# Designing a minibinder against a lysozyme inhibitor from Leminorella

Our target was the membrane-bound lysozyme inhibitor of C-type lysozyme from Leminorella, or possibly one domain of it. The site combined a patch of β-strands with a neighbouring loop made mostly of small residues.

Target sequence: MNRRIMMVMAAAALMAGCSASSTNQDNAEQTLEYQCETKTLSVALNNGGDSVVLMMDGQARHLVQVISASGAKYSDGEYTFWSKGDGAIVMRGEEIQLRECSLIK

Starting binder, 69 residues: SPYFPPDEADLRRWQRWVREMERSGELDREEIIALLEAAGILAREFEDPRLRREVIELMGRIRRLLAQV

In silico complex, binder last:
Amino acid sequence: MNRRIMMVMAAAALMAGCSASSTNQDNAEQTLEYQCETKTLSVALNNGGDSVVLMMDGQARHLVQVISASGAKYSDGEYTFWSKGDGAIVMRGEEIQLRECSLIK
Amino acid sequence: SPYFPPDEADLRRWQRWVREMERSGELDREEIIALLEAAGILAREFEDPRLRREVIELMGRIRRLLAQV
């Protein structure tokens, strides 16, 4: 999915005089932990919020944001992570794989 | 029927997205079509007349963007 809204490159061009720590923090992943019915799920969200990495079936999966009327939805074409507020689910195709996921605070 | 029904926060997110497209002029036809379909879901799901009016206005903005691509 092409996400042109992520074009904050103009602000990044102004960072020529900025510290390296600011650049690293702007690209750092934010890790969220969810308690689902059957397991805990760690979700690494990139700084721009347009992709996530999560572990499913012992493999890291990189999901990109897709347009959704409600909440935030990310997909790699096979798996979907869909969140709203503190709630989330994980789907494979149309089948829910992890349900009733709640953000651990 | 969505697992997570849309609400006002979703509308505010869509309004920000459309505003950024208008500001940057970076337009993608497939994204705009998907946004229009999503806005249609909001229009159907919202019962508050004020929110429905805002969605209708947003759909008009999205249609203008679609005409540019």
């Amino acid at each position: 999915m092409n996400r042109r809204i992520m074009m904050v490159m103009a602000a990044a061009a102004l960072m020529a005089g900025c510290s390296a720590s600011s650049t690293n923090q702007d690209n750092a992943e934010q890790t969220l932990e969810y308690q689902c019915e059957t397991k805990t799920l760690s979700v690494a969200l990139n700084n721009g919020g347009d992709s996530v990495v999560l572990m499913m079936d012992g493999q890291a999966r990189h999901l990109v944001q897709v347009i959704s009327a409600s909440g935030a939805k990310y997909s790699d074409g096979e798996y979907t992570f869909w969140s709203k507020g503190d709630g989330a689910i994980v789907m494979r195709g149309e089948e829910i794989q992890l349900r009733e996921c709640s953000l651990i605070k | 029927s969505p697992y997570f029904p849309p609400d006002e926060a979703d509308l505010r997110r869509w309004q920000r997205w459309v505003r950024e497209m208008e500001r940057s002029g970076e337009l993608d036809r497939e994204e705009i079509i998907a946004l229009l379909e999503a806005a249609g879901i909001l229009a159907r799901e919202f019962e508050d007349p004020r929110l429905r009016r805002e969605v209708i206005e947003l759909m008009g903005r999205i249609r203008r963007l679609l005409a540019q691509v």

Every structure and outcome here was computed, and none was measured.

At the outset, the binder's N-terminal loop lay across the strands. Its Y3 rested on the target's W82, I89 and I96, F4 nestled beside it, and D7 and D10 formed salt bridges with the target's K84. Binder helices 1 and 2 met the target loop running from I67 to G71.

A script chose the mutations. Each design was built on and compared with the best one so far, which we will call the reference. Mutations always refer to the binder.

## 1. E31F

With E31F, in helix 2, the design ranked lower than the start. The glutamate had lain against the target's I67, and the phenylalanine did the same. An aromatic ring might seem a natural partner for isoleucine, but it found no additional contact, and the contacts alone did not explain the drop.

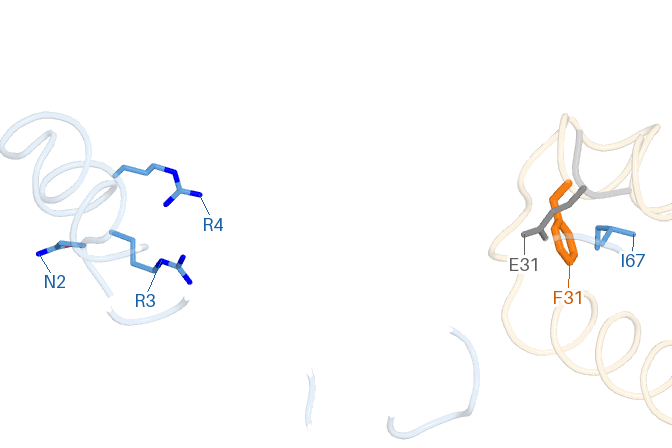
E31F near target N2, R3, R4 and I67, with the old side chain in gray, the new one in orange and target residues in blue. The close-ups each come from a single predicted structure, whose polar contacts are dashed; the text counts only contacts that most of the models share.

## 2. P5R and I41F

Combining P5R in the N-terminal loop with I41F in helix 2 made the modelled interface deteriorate sharply. P5 had made backbone hydrogen bonds to the target's S70 and K84, while I41 had rested on A69. Afterwards, the binder could not be placed reliably. Losing proline's rigidity may have loosened the loop, or the phenyl ring may have fitted poorly, and this pair could not tell us which.

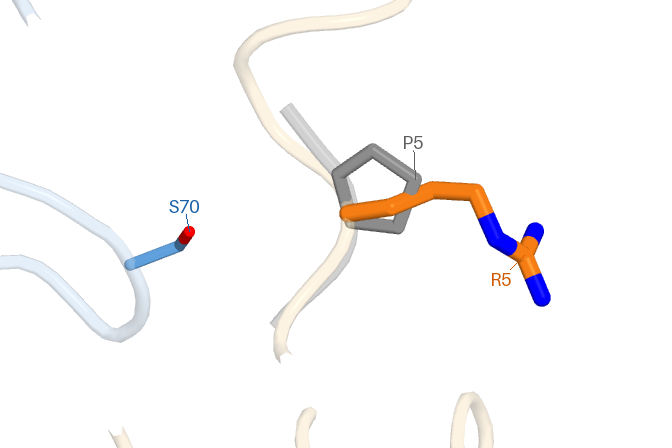
P5R beside target S70.

## 3. F4L and E20I

The design carrying F4L and E20I ranked far lower. F4 had fitted against the target's W82, S83, K84, G87 and A88, with its backbone hydrogen-bonded to S70. E20, in helix 1, had no lasting contact. The prediction gave no dependable pose for the variant. The likelier cause was leucine's failure to replace a broad, flat ring, although E20I could have contributed.

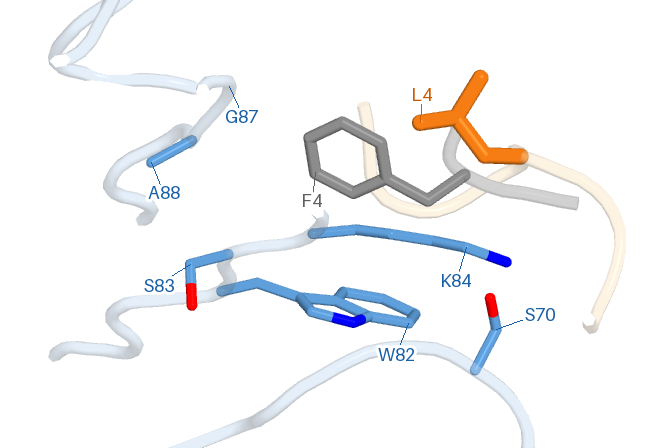
F4L among target S70, W82, S83, K84, G87 and A88.

## 4. E31I and L42Q

The modelled interface deteriorated with E31I and L42Q, both in helix 2. Isoleucine only grazed the target's I67, and glutamine gave up the light touch that L42 had on A69.

The binder also shifted. Its R13 gained a hydrogen bond to the backbone of A69, and its E30 reached I67. However, P5 lost its bond to S70, P6 left that same serine, and D10 stopped packing against A69. The new contacts apparently did not make up for the old ones.

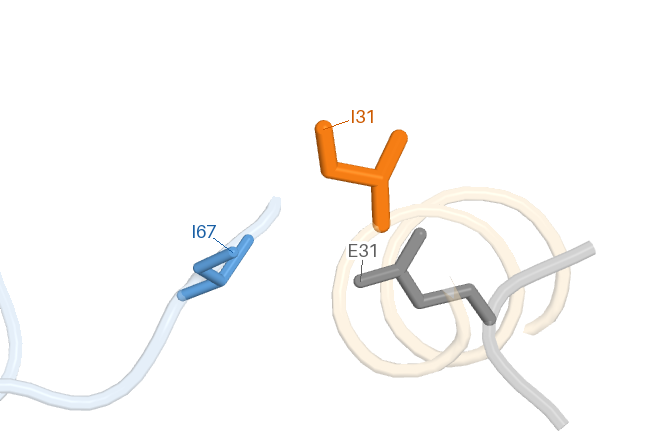
E31I near target I67, with the old binder laid onto the new pose.

## 5. F4Y and P6Y

F4Y together with P6Y sent the design far down the ranking. The original residues had covered the strand patch and the target's S70, respectively, and with tyrosines in their place no trustworthy pose emerged. An added hydroxyl at position 4 may have lacked room, while removing P6 may have freed the loop to move. Either would be a plausible way to disturb this close-fitting segment.

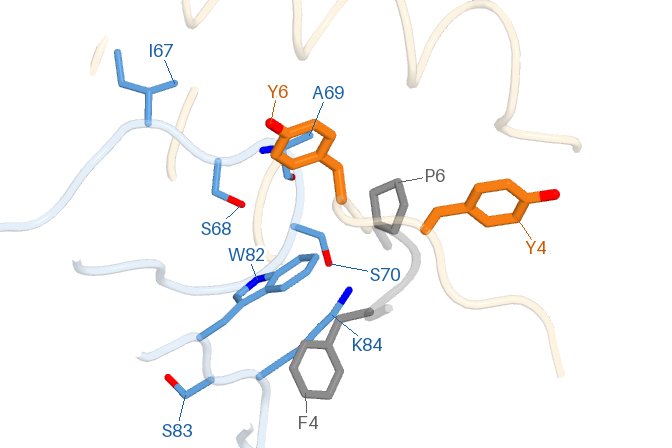
F4Y and P6Y near target I67 to S70 and W82 to K84, with the variant laid onto the earlier design's pose.

## 6. A43L

A43L, in helix 2, ranked higher. Neither alanine nor leucine made a lasting contact with the target, so the interface offered no direct explanation. The larger hydrophobic side chain may have improved packing within the binder, steadying the helix that presented I41 and L42. This design became the reference, and A43L was carried forward.

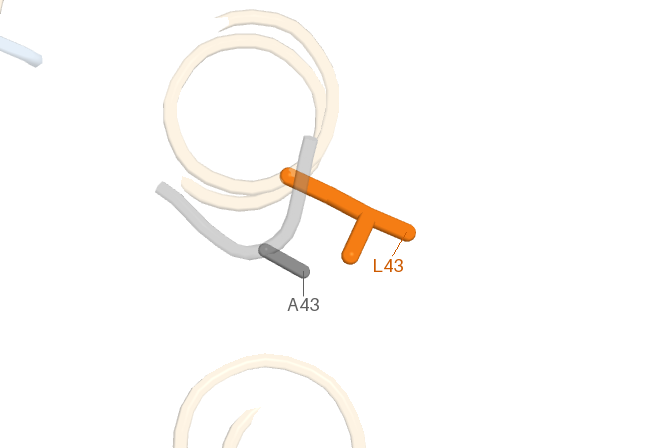
A43L, with no target residue close enough to be drawn.

## 7. L42E

Next door, L42E caused a large deterioration in the modelled interface. Leucine had only brushed the target's A69, whereas glutamate packed against it. Meanwhile, the binder's P6 came off S70, D10 lost its packing on A69, and W14 left I67. A methyl group offers nothing to stabilize a carboxylate, so the closer contact probably came at a chemical cost.

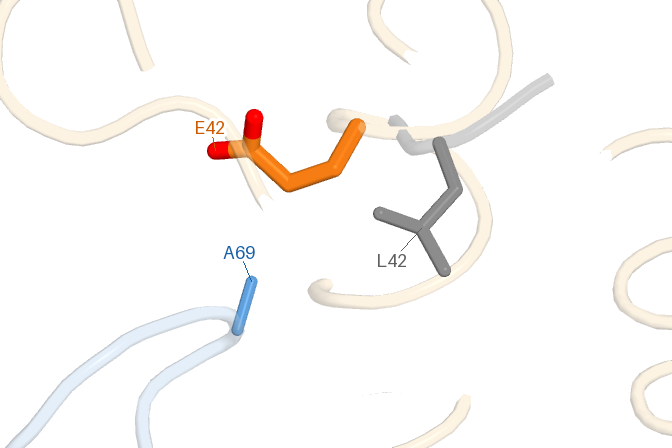
L42E beside target A69.

## 8. P2F

Near the binder's N-terminus, P2F produced a design that ranked lower. Proline had just skimmed the target's W82, and phenylalanine made fuller contact with it. Two aromatic rings can pack well, so this contact did not account for the result. Perhaps proline had been more useful in shaping the backbone ahead of Y3 and F4.

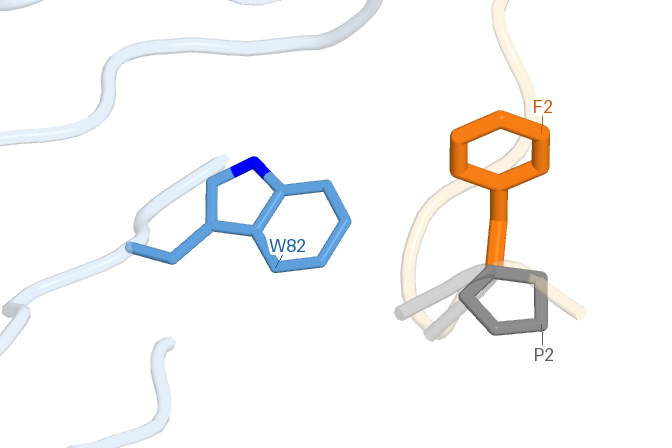
P2F beside target W82.

## 9. E31H and A38P

With E31H and A38P, both in helix 2, the modelled interface improved. Histidine did not keep the glutamate's contact with the target's I67. Proline, however, reached both I67 and A69, where alanine had met only A69. The pose shifted, costing the binder A34's contact with I67 and W14's hydrogen bond to the backbone of A69.

Proline often disrupts a helix, but here its compact ring may have suited the shallow target loop. The pair alone could not assign the credit. Both mutations joined A43L in the new reference.

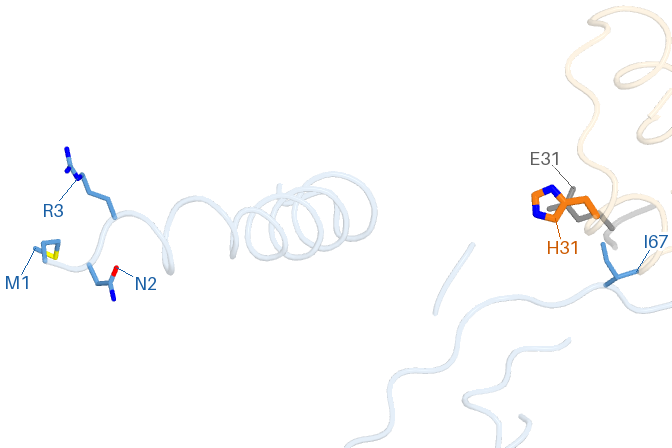
E31H near target M1, N2, R3 and I67.

## 10. Y3F

Y3F removed a single hydroxyl group, and the design ranked far lower. In the reference, Y3 had packed against the target's W82, I89 and I96 and hydrogen-bonded to the backbone of E100. Phenylalanine kept only W82. We can infer that the hydroxyl did double duty, making a polar contact while holding the ring over the hydrophobic isoleucines.

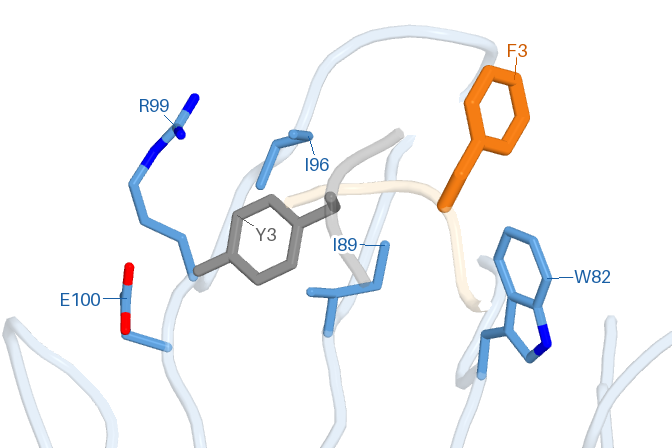
Y3F among target W82, I89, I96, R99 and E100.

## 11. I41E

The modelled interface deteriorated badly with I41E in helix 2. Both side chains lay on the target's A69, but the surroundings changed. The binder's S1 reached W82, P6 reached A69, and W14 regained its bond to the A69 backbone. Against that, Y3 lost its bond to E100, P5 its bond to S70, and D10 its packing on A69. As at position 42, a charge seemed poorly suited to this nonpolar spot.

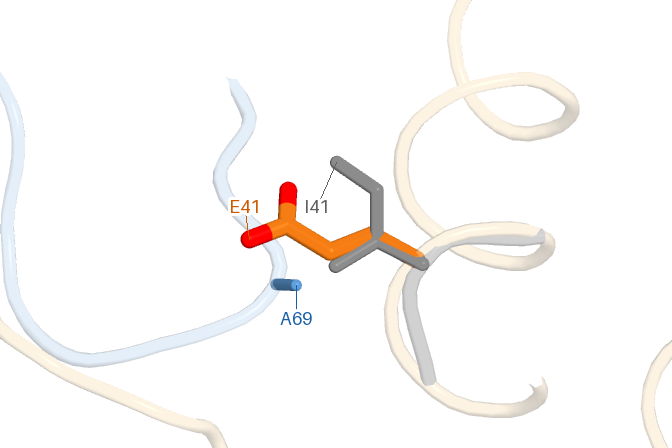
I41E beside target A69, with the old binder laid onto the new pose.

## 12. P38A and I41E

Pairing P38A with I41E also ranked far below the reference. Both positions still met the target's A69, but position 38 no longer reached I67. In the shifted pose, the binder's S1 touched W82, H31 touched I67, and W14 bonded to the A69 backbone. Y3 lost both its packing on W82 and its bond to E100. Restoring alanine had evidently failed to rescue the glutamate.

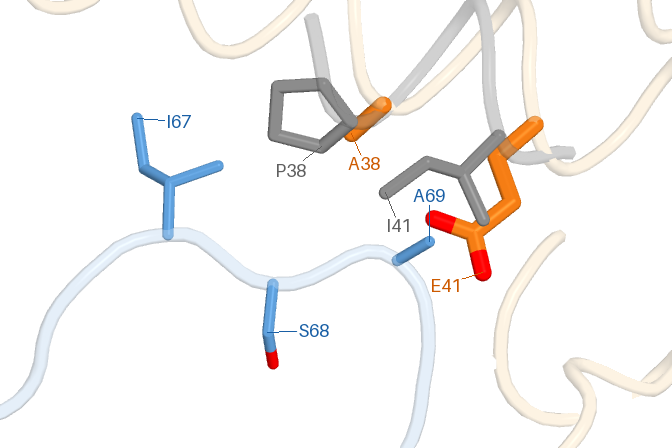
P38A and I41E near target I67, S68 and A69.

## 13. P38A

On its own, P38A ranked lower. Alanine retained the target's A69 and let go of I67, which the binder's H31 and A34 now touched instead. This comparison isolated the proline: with H31 present in both designs, P38 was the favored residue, probably because its ring spanned I67 and A69. What histidine had contributed remained open.

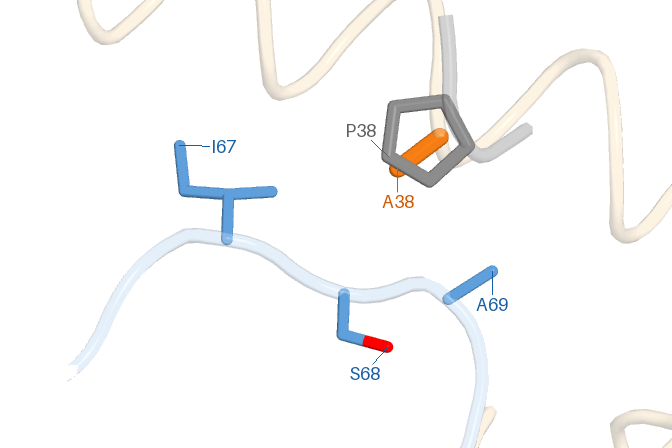
P38A near target I67, S68 and A69.

## 14. W17L and L35M

W17L in helix 1 and L35M in helix 2 together improved the modelled interface. By now W17 had only a glancing contact with the target's I67, and leucine made no steady contact at all. Methionine preserved the packing of L35 on I67, and H31 came to rest there too.

Removing a bulky ring and adding a flexible side chain may have let the helices settle around I67, although neither mutation was tested alone. Both were carried forward into the new reference.

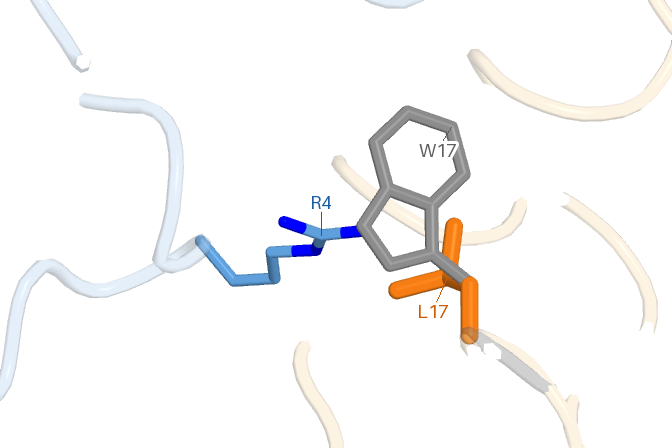
W17L near target R4, with the old binder laid onto the new pose.

## 15. P2F and P38F

Introducing P2F and P38F made the design rank much lower. Like the proline before it, F2 only skimmed the target's W82. F38 added S68 to the contacts with I67 and A69, but Y3 lost its hydrogen bond to E100. The larger ring may have changed how the binder sat. Since P2F had already ranked lower alone, though, we could not put the whole loss on position 38.

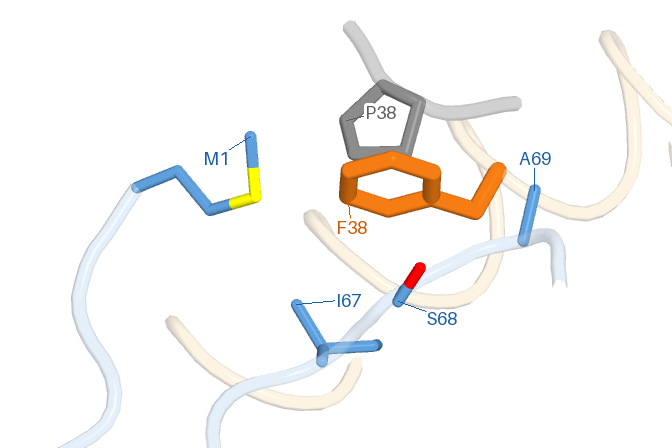
P38F near target M1, I67, S68 and A69.

## 16. I41W

I41W led to a steep deterioration of the modelled interface. Despite its size, tryptophan only grazed the target's A69, where isoleucine had packed. The binder's P6 gained contact with A69, but L42 lost it, and Y3 again gave up its bond to E100. Hydrophobicity alone was apparently insufficient here. Taken with the glutamate and phenylalanine designs, this suggested a need for an aliphatic side chain of moderate size.

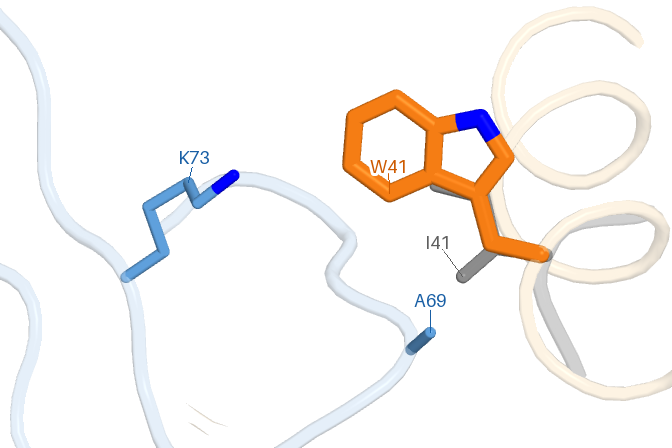
I41W near target A69 and K73.

## 17. Y3P and H31E

The design with Y3P and H31E ranked lower. Proline kept the target's W82 and I89, but lost I96 and the hydrogen bond to E100. Glutamate left I67 for N2 and I5, near the target's N-terminus. That segment also drew in the binder's L17, against I5 and V8, and its R13, against M9.

At the main site, R13 lost its bond to the A69 backbone and P38 came off I67. The loss of tyrosine was a plausible cause, though both mutations could have mattered.

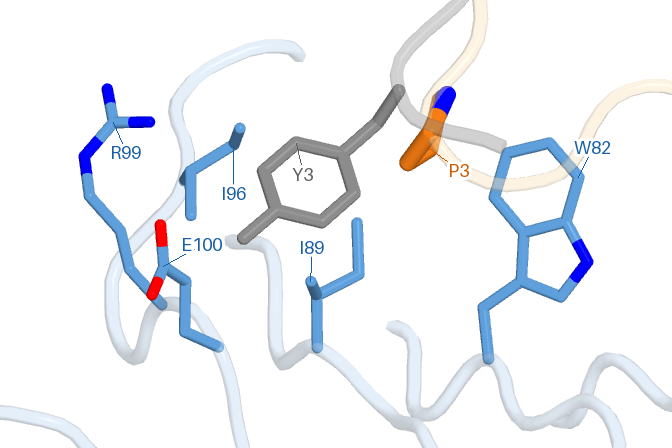
Y3P among target W82, I89, I96, R99 and E100.

## 18. D28Q and L42M

With D28Q, in the loop before helix 2, and L42M, the modelled interface deteriorated. Position 28 had no persistent contact before or after. L42 had been packing on the target's A69, and methionine failed to hold that contact. The binder's W14 also lost its packing on A69, while H31 and M35 left I67. Leucine's branched shape may have mattered, or D28 may have supported the binder's own fold.

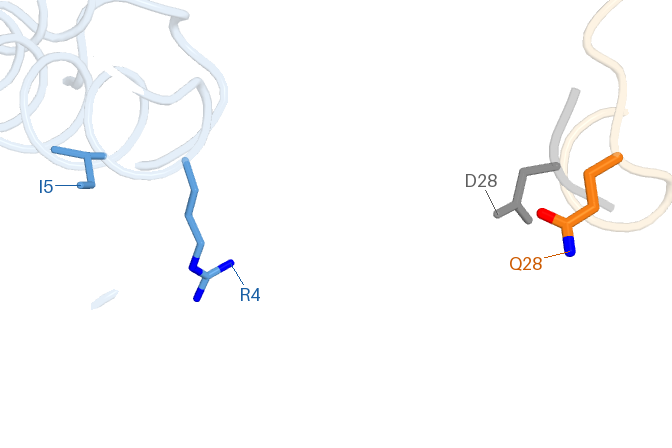
D28Q near target R4 and I5.

## 19. P5Y and D10Q

P5Y combined with D10Q ranked far lower. P5 had supplied backbone hydrogen bonds to the target's S70 and K84. D10, in helix 1, had packed against A69 and S70, bonded to S70 and the G71 backbone, and formed a salt bridge with K84. The variant could not be positioned with confidence. Glutamine cannot form that salt bridge and tyrosine lacks proline's constraint, so either may have undermined this polar network.

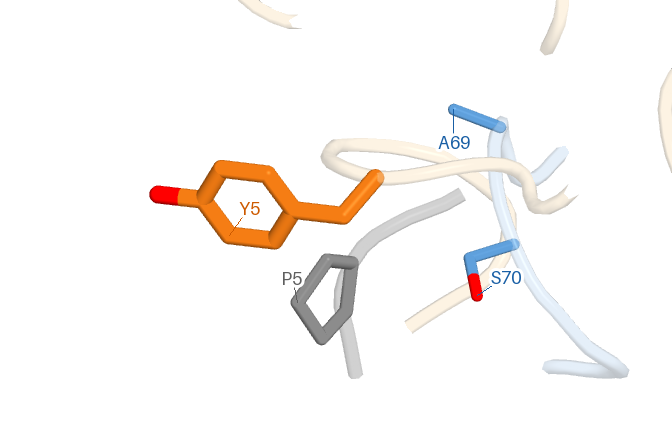
P5Y near target A69 and S70, with the variant laid onto the earlier design's pose.

## The resulting binder

The best design overall was design 14, carrying W17L, E31H, L35M, A38P and A43L. It ranked far higher than the start and had a confidently predicted interface.

Final sequence: SPYFPPDEADLRRWQRLVREMERSGELDREHIIAMLEPAGILLREFEDPRLRREVIELMGRIRRLLAQV

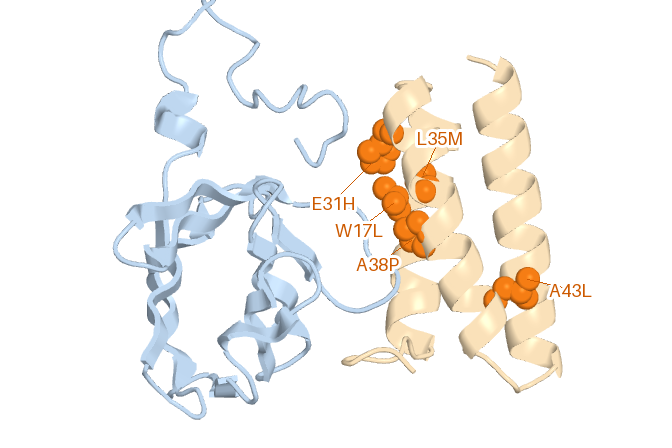
The whole final complex, with the target in pale blue, the binder in pale orange and the side chains that differ from the start as orange spheres.

## What this target wants from a binder

On the strands, the predictions favored tyrosine at binder position 3, with its ring on the target's W82, I89 and I96 and a hydrogen bond to the E100 backbone. They also favored keeping F4 and the prolines at 2, 5 and 6, although F4, P5 and P6 were changed only in paired mutations.

The modelled polar network relied on acidic D7 and D10 facing the target's K84, with D10 also bonding to S70 and G71. Binder R13 and W14 supplied hydrogen bonds to the target loop's backbone. D7, R13 and W14 were never varied, so their roles were inferred from contacts alone.

Around the target's I67 and A69, the predictions favored nonpolar side chains of modest size: proline at 38, isoleucine at 41 and leucine at 42. H31 and M35 completed the cover over I67, though their individual value was unresolved, as was that of L17. Leucine at 43 helped without any steady target contact.

The predictions argued against acidic residues at 41 and 42, against large rings at 2, 31 and 41 and probably at 38, and against gaining a local contact at the expense of Y3 or the network around the target's S70.